The target is a putative quinol monooxygenase from Marinicaulis sp.

Target sequence: MFNVLNRITCVAGERERVASIIAESAKALPGCRLYAVSLDRQDENAIWVYEVWASEQHHAESLKLDSIQQAMMAARDSITGAERIFAADSFSMTGDNF

Starting minibinder sequence: EKEISVDELLEIAKKGKVSEEVLINKIENGYAHLNLRFADEDGNYSEWEPYRIETKELASEDEDYSEDELKFLRQMFAQMVAGAFSDPYDLKLQ

The two are predicted to dock like this:
């Protein structure tokens, strides 16, 4: 499976709103196995988004979805940074929600 | 690194007869950092050149843009924020 970690930084005071927009956009995404939105414990303006997809193609197609594009547009004025931290292939996955 | 406007980016994408590629690096300090290169009529690409564009401009919902232009800008912004690709993709406006 395709794994990706992204770091998003926000305008001061906007992090929770941006995190909520991102999390809401991730509902019912084709091929998405996990979409974890986390708030950084050290940088109050940073969000971590960890994603697991059936394939890299499913992830690439997700960026063309109206729901994803509408979410990014809704957050556009509050995002100051975005960076892919890693992309990786799953070796094994264990958890209650898979 | 050159700063470009949304109007300049759209003009590049509208030429239609020249393939353009972009390699998205990151968003930092309110700027999207990207590399552009252009194919000639024979399909030979130029060197990569670094550019930056204000993210607020890239995500514009300006009334003067066509629906196709708005779809293009939304897709570009989504790619930049999600960090979806390290690989080049086609900057062609249909």
């Amino acid at each position: 499976m395709f794994n990706v970690l992204n770091r998003i930084t926000c305008v001061a005071g906007e992090r929770e709103r941006v995190a909520s927009i991102i999390a809401e956009s991730a509902k019912a995404l084709p091929g998405c196995r996990l979409y974890a939105v986390s708030l950084d414990r050290q940088d109050e303006n940073a969000i971590w988004v960890y994603e697991v997809w059936a394939s890299e193609q499913h992830h690439a197609e997700s960026l063309k979805l109206d729901s994803i594009q509408q979410a990014m547009m809704a957050a556009r004025d509050s995002i100051t940074g975005a960076e892919r931290i890693f992309a990786a292939d799953s070796f094994s996955m264990t958890g209650d929600n898979f | 690194e050159k700063e470009i406007s949304v109007d300049e980016l759209l003009e590049i994408a509208k030429k239609g007869k020249v393939s353009e590629e972009v390699l998205i690096n990151k968003i930092e300090n309110g700027y999207a950092h990207l590399n552009l290169r252009f194919a000639d009529e024979d399909g030979n690409y130029s060197e990569w050149e670094p550019y930056r564009i204000e993210t607020k401009e890239l995500a514009s919902e300006d009334e003067d843009y066509s629906e196709d232009e708005l779809k293009f800008l939304r897709q570009m912004f989504a790619q930049m924020v999600a960090g979806a690709f390290s690989d080049p993709y086609d900057l062609k406006l249909q």

Every structure and every effect on binding described here is predicted by computation, not measured.

## Round 1: E61→D and F77→Y

Binder loop residue E61 rests against target M73, while F77, in the third helix, lies on target M72 and R76. Changing them to D and Y is predicted to boost binding, and this variant becomes the current lead. D61 forms a salt bridge with R76 and Y77 keeps the ring's partners, though packing on target Q69 and I79 is lost elsewhere. The charge pair may explain the gain, but the edits are not separated.

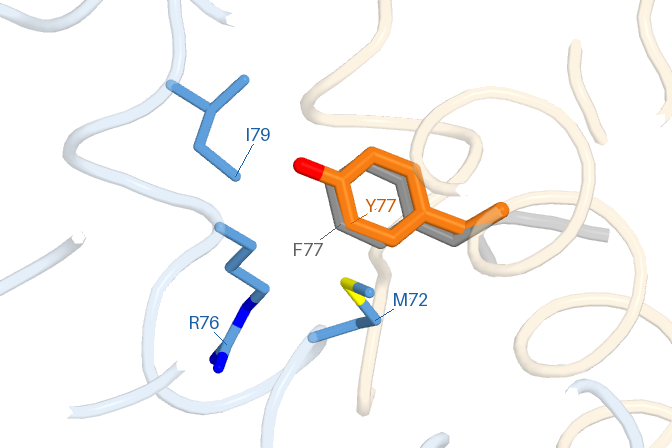
F77→Y, with the old side chain gray, the new one orange, and target M72, R76 and I79 blue. Each close-up shows one of several predicted models, with close polar atoms joined by dashes; the text follows the consensus of the predictions, so the two can differ.

## Round 2: D61→N and D87→E

These edits neutralize the binder's partner for target R76 and lengthen an acid lying near the like-charged target E56. The variant scores below the current lead. N61 only grazes target M73 and R76, and E87 has no lasting contact. Losing the salt bridge probably outweighs any relief from repulsion.

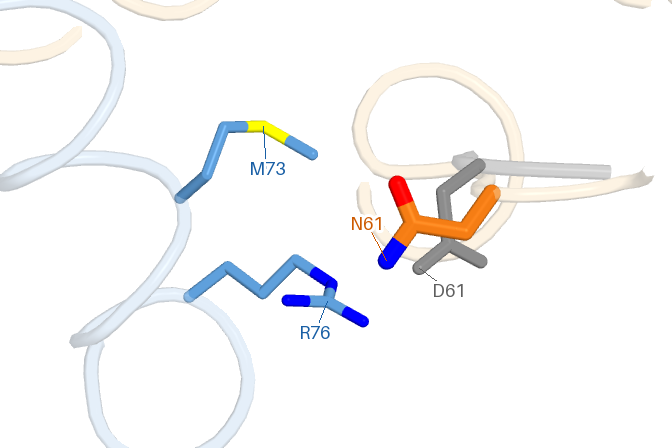
D61→N beside target M73 and R76.

## Round 3: I27→P and F85→S

In the binder's first strand, I27 lies against target G81 and A82 and shares a backbone hydrogen bond with the latter; loop residue F85 brushes target R84. With both replaced, the design is far less likely to bind, by the model, and no reliable bound structure emerges. Proline lacks an amide hydrogen and could disrupt the strand pairing.

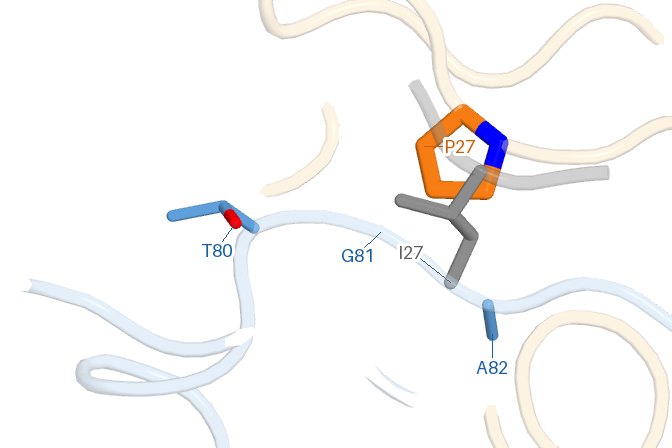
I27→P next to target T80, G81 and A82.

## Round 4: I27→V and A84→S

Binder I27, which covers target G81 and A82, is trimmed by one carbon, and A84, lightly touching target L63 and R84, gains a hydroxyl. The pair is predicted to diminish binding. V27 hardly reaches target A82, S84 makes only glancing contacts, and the binder's own A82 loses its backbone hydrogen bond to target N6. Looser packing along the strand may contribute.

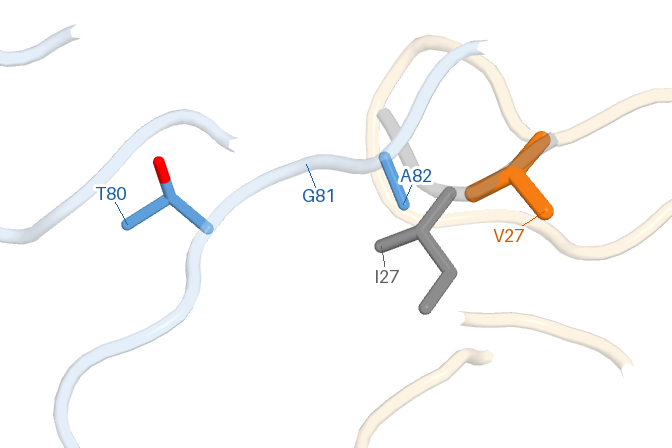
I27→V with target T80, G81 and A82.

## Round 5: E63→S

Binder E63 sits in a loop with no regular partner on the target. Serine scores about level with the current lead and is not kept. It finds no partner either, which suggests that this charge matters little to recognition.

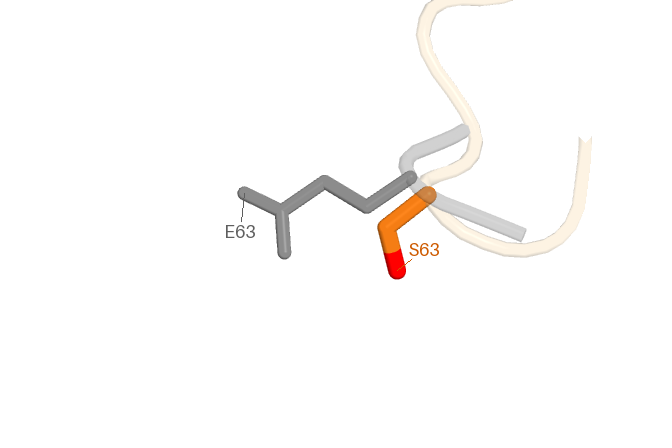
E63→S, with no target residue near enough to show.

## Round 6: G83→A

A methyl group is added to binder G83, a loop residue skimming target N6, H59 and R84. This single edit is predicted to diminish binding sharply, and the model cannot place the binder with confidence. The loop may need a backbone conformation that favors glycine, or may lack room for a side chain in its present shape.

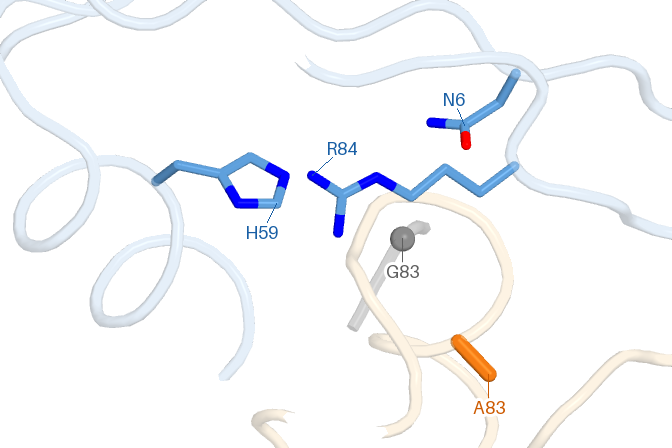
G83→A among target N6, H59 and R84.

## Round 7: Q75→N

Q75, in the binder's third helix, makes faint contact with target K64 and Q69. Shortened to asparagine, it gives a design that is more likely to bind, by the model, and that becomes the current lead. N75 hydrogen-bonds to Q69, while binder Q79 stops packing against target L63. The shorter amide seems better placed for its polar partner.

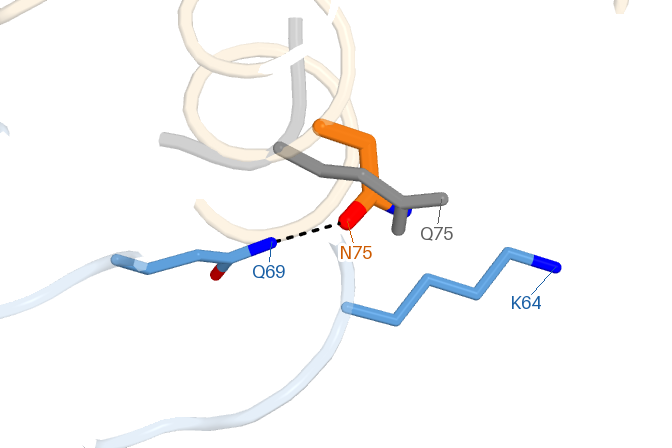
Q75→N facing target K64 and Q69.

## Round 8: R74→E and V81→L

On the same helix, binder R74 leans on target M73 and V81 on target M72. Reversing the charge of one and enlarging the other scores far below the current lead. With no dependable complex to inspect, the cause is uncertain; altered electrostatics and crowding near M72 are both possible.

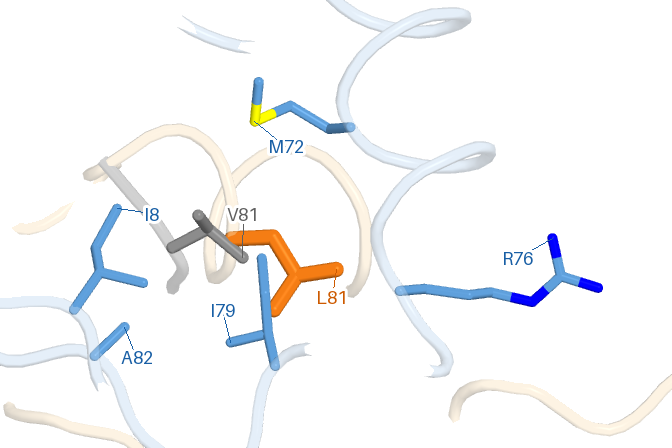
V81→L amid target I8, M72, R76, I79 and A82.

## Round 9: V81→W and S86→E

Binder V81, seated against target M72, becomes a large aromatic, and S86, at the fringe of target R84, becomes an acid. By the model, the result is much less likely to bind. W81 reaches target I22, M72, A75 and I79, whereas E86 holds no contact. The wider packing does not explain the drop, although fitting the indole might strain the complex.

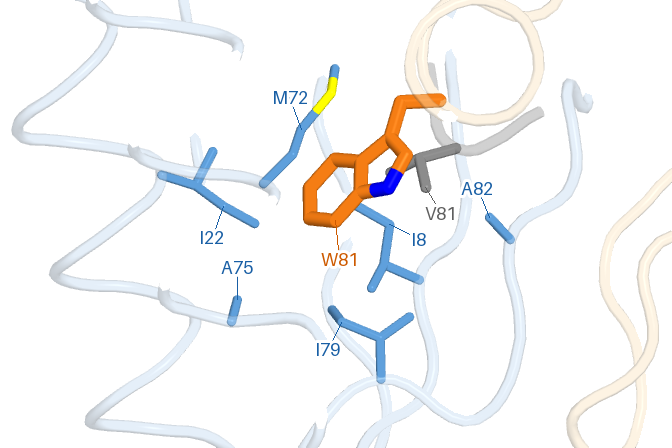
V81→W with target I22, M72, A75 and I79.

## Round 10: G30→F

Binder G30 lies in the loop after the first strand and has no consistent contact with the target. Phenylalanine here is predicted to diminish binding greatly, and the binder's placement becomes uncertain. In this sequence, the loop may be unable to accommodate the ring.

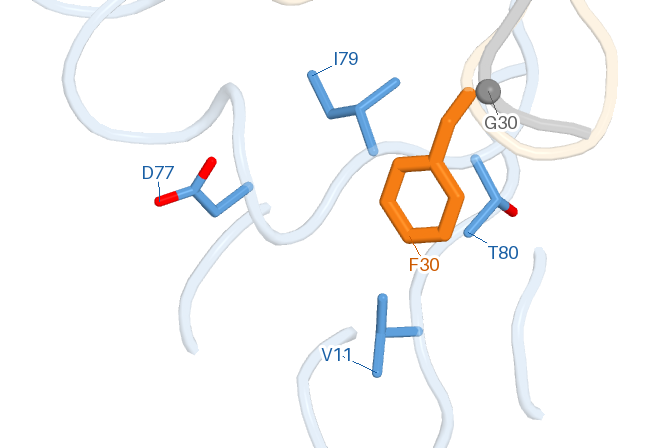
G30→F laid onto the earlier design's pose, near target V11, D77, I79 and T80.

## Round 11: R74→N and A84→R

Binder R74 rests on target M73; in the current lead, binder A84 meets target F2 and hydrogen-bonds through its backbone to target R84. The double replacement scores far below that lead. N74 still contacts M73, but the new arginine merely brushes target L63. The lost loop contacts are a plausible cause, as is removal of the charge at 74.

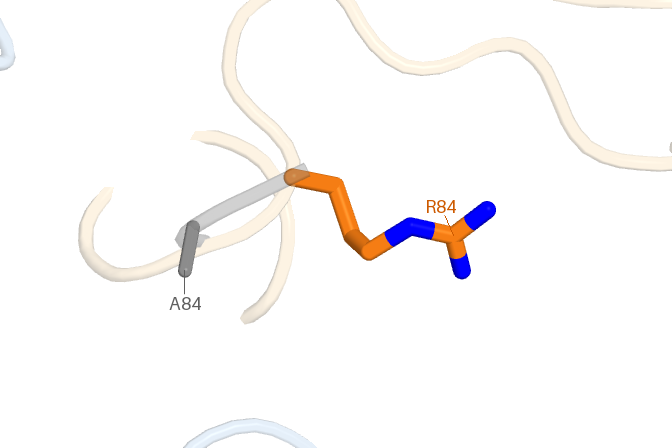
A84→R, with the old binder laid onto the new pose and no target residue in range.

## Round 12: E28→R and R74→F

Binder strand residue E28, just touching target T80, reverses its charge, and R74, against target M73, turns aromatic. This design is far less likely to bind, by the model, which settles on no trustworthy arrangement. Aromatic rings often suit methionine, but the contacts offer no way to tell which edit is responsible.

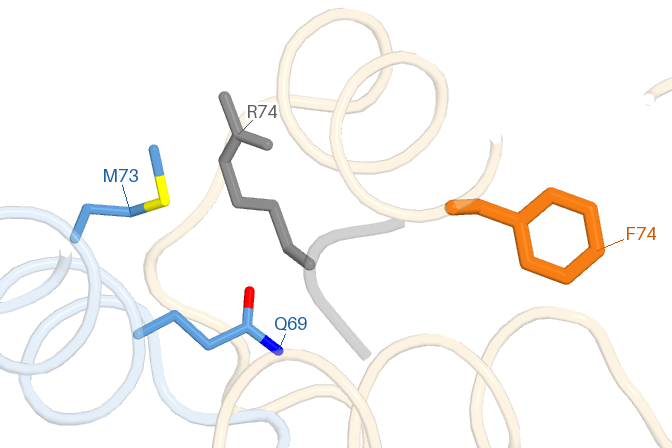
R74→F superimposed on the earlier design's pose, beside target Q69 and M73.

## Round 13: E28→L and S86→D

Binder E28 and S86 make marginal contact with target T80 and R84, respectively. Together, their edits are predicted to diminish binding substantially. D86 gains a salt bridge with R84, and L28 only skims target T80 and G81. These contacts leave the decline unexplained.

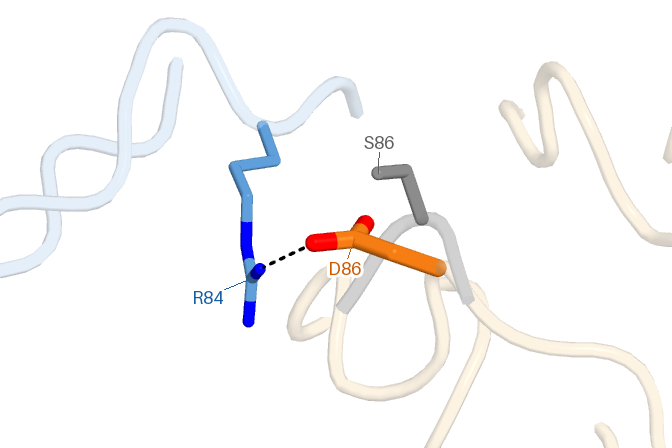
S86→D next to target R84.

## Round 14: Y77→F and F85→L

Binder Y77, lying on target M72 and R76, gives up its hydroxyl, while F85, now resting against target E56, gives up its ring. The variant scores below the current lead. F77 keeps both partners, but L85 has none; binder N75 also loses its bond to target Q69, and A78 its contact with M72. These losses apparently outweigh new contacts at target I79 and T80.

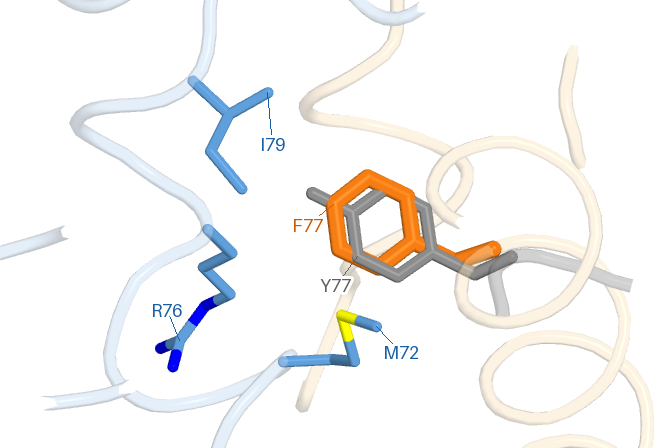
Y77→F with target M72, R76 and I79.

## Round 15: G83→T and F85→R

Binder G83 lightly touches target N6, H59, L63 and R84, and F85 sits against target E56. Editing both makes the design much less likely to bind, by the model. T83 hydrogen-bonds to target N6 and R84 and contacts E83, but R85 leaves E56, and the bond from binder N75 to target Q69 disappears. As in round 6, replacing glycine may carry a conformational cost.

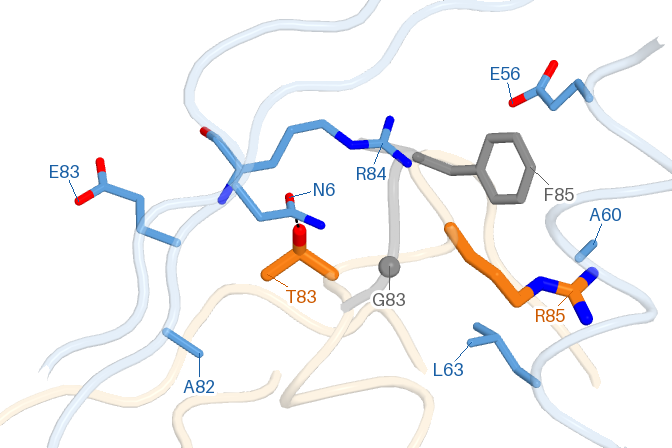
G83→T and F85→R near target N6, E56, E83 and R84.

## Round 16: G30→F and M80→F

Phenylalanine replaces both binder G30, which has no stable target contact, and M80, a third-helix residue grazing target A82. The combination is predicted to boost binding and becomes the current lead. F30 lies against target V11, I79 and T80 and pairs its backbone with T80. F80 still only grazes A82, and binder N75 loses its bond to target Q69.

Since G30→F alone scores far lower in the same background, its benefit depends on F80, which perhaps helps seat the loop through packing within the binder. What F80 does alone is untested.

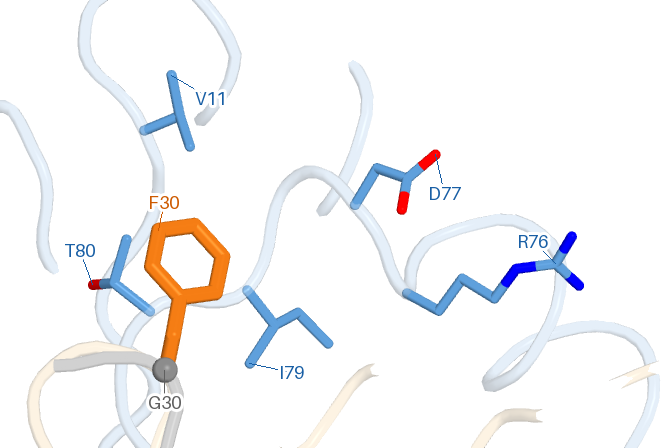
G30→F alongside target V11, I79 and T80.

## Round 17: K26→S and Y77→R

Binder K26 is at the edge of target A82 and E83, and Y77 covers target M72 and R76. With serine and arginine in their places, the design scores far below the current lead and yields no convincing complex. Arginine at 77 removes the ring and could repel target R76, though K26→S may also contribute.

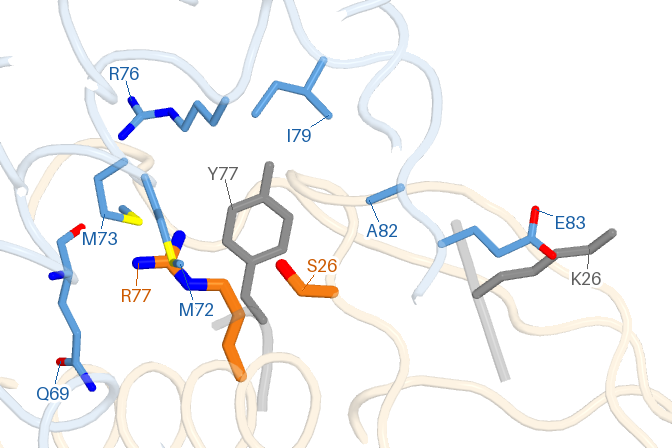
Y77→R and K26→S laid onto the earlier design's pose, with target M72, R76, A82 and E83.

## Round 18: F30→G and R74→L

These edits remove the binder's ring from target V11, I79 and T80 and replace the arginine resting on target M73. They are predicted to diminish binding severely. The binder docks differently, and neither G30 nor L74 keeps a contact, suggesting that one or both of the old side chains help set its orientation.

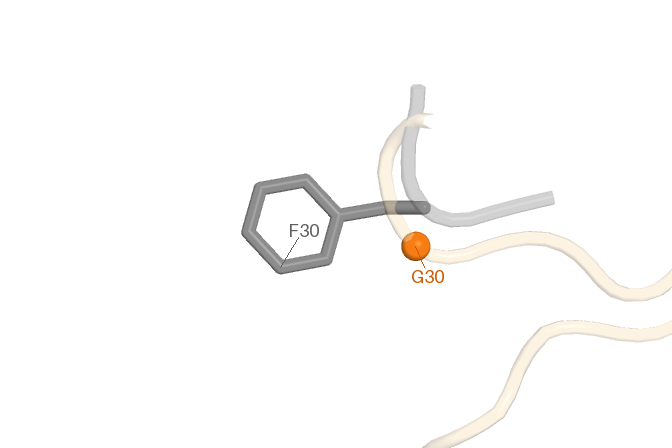
F30→G, with the old binder overlaid on the new pose and no target residue close enough to draw.

## Round 19: E57→D and N75→I

Binder E57, in the second helix, has no persistent target contact, while N75 now only brushes target K64 and Q69. By the model, the edited design is far less likely to bind, and its position on the target is unresolved. Isoleucine may suit these polar neighbors poorly, and aspartate may weaken the second helix.

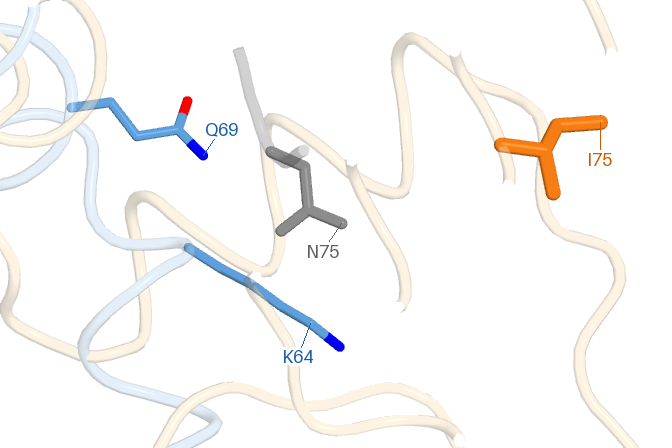
N75→I placed on the earlier design's pose, near target K64 and Q69.

## The final design

The best design comes from round 16 and carries G30→F, E61→D, Q75→N, F77→Y and M80→F. It scores far above the starting design, and its interface is predicted with moderate confidence.

Final sequence: EKEISVDELLEIAKKGKVSEEVLINKIENFYAHLNLRFADEDGNYSEWEPYRIETKELASDDEDYSEDELKFLRNMYAQFVAGAFSDPYDLKLQ

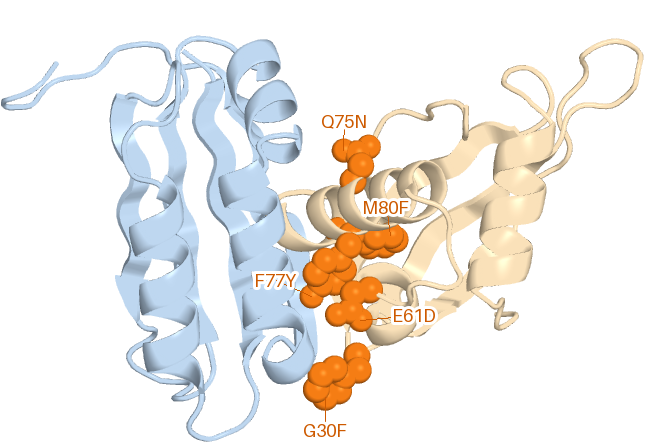
The final complex, with the target pale blue, the binder pale orange and the side chains that differ from the start as orange spheres.

## What the target asks of a binder

The predictions favor backbone pairing with the target strand at T80 and A82, supplied by binder I27, N29 and F30. Isoleucine suits position 27, and phenylalanine at 30 covers target V11 and I79, but is favored only alongside binder F80.

Against the target helix bearing M72, M73 and R76, they favor an aromatic ring at binder 77, compact nonpolar residues at 59, 78 and 81, arginine at 74, and a short acid at 61 to pair with R76. Asparagine is preferred at 75, although its hydrogen bond does not persist. Beyond the third helix, whose A82 meets target N6 and L63, the favored binder loop keeps G83, A84 and F85.

The predictions argue against a side chain at binder 83. They also disfavor designs with proline or valine at 27, extra bulk at 81, arginine at 77 or a replacement for R74, though each of these comes paired with another edit. Added contacts alone are a poor guide, since variants with wider packing, a new salt bridge or extra hydrogen bonds can still score far lower.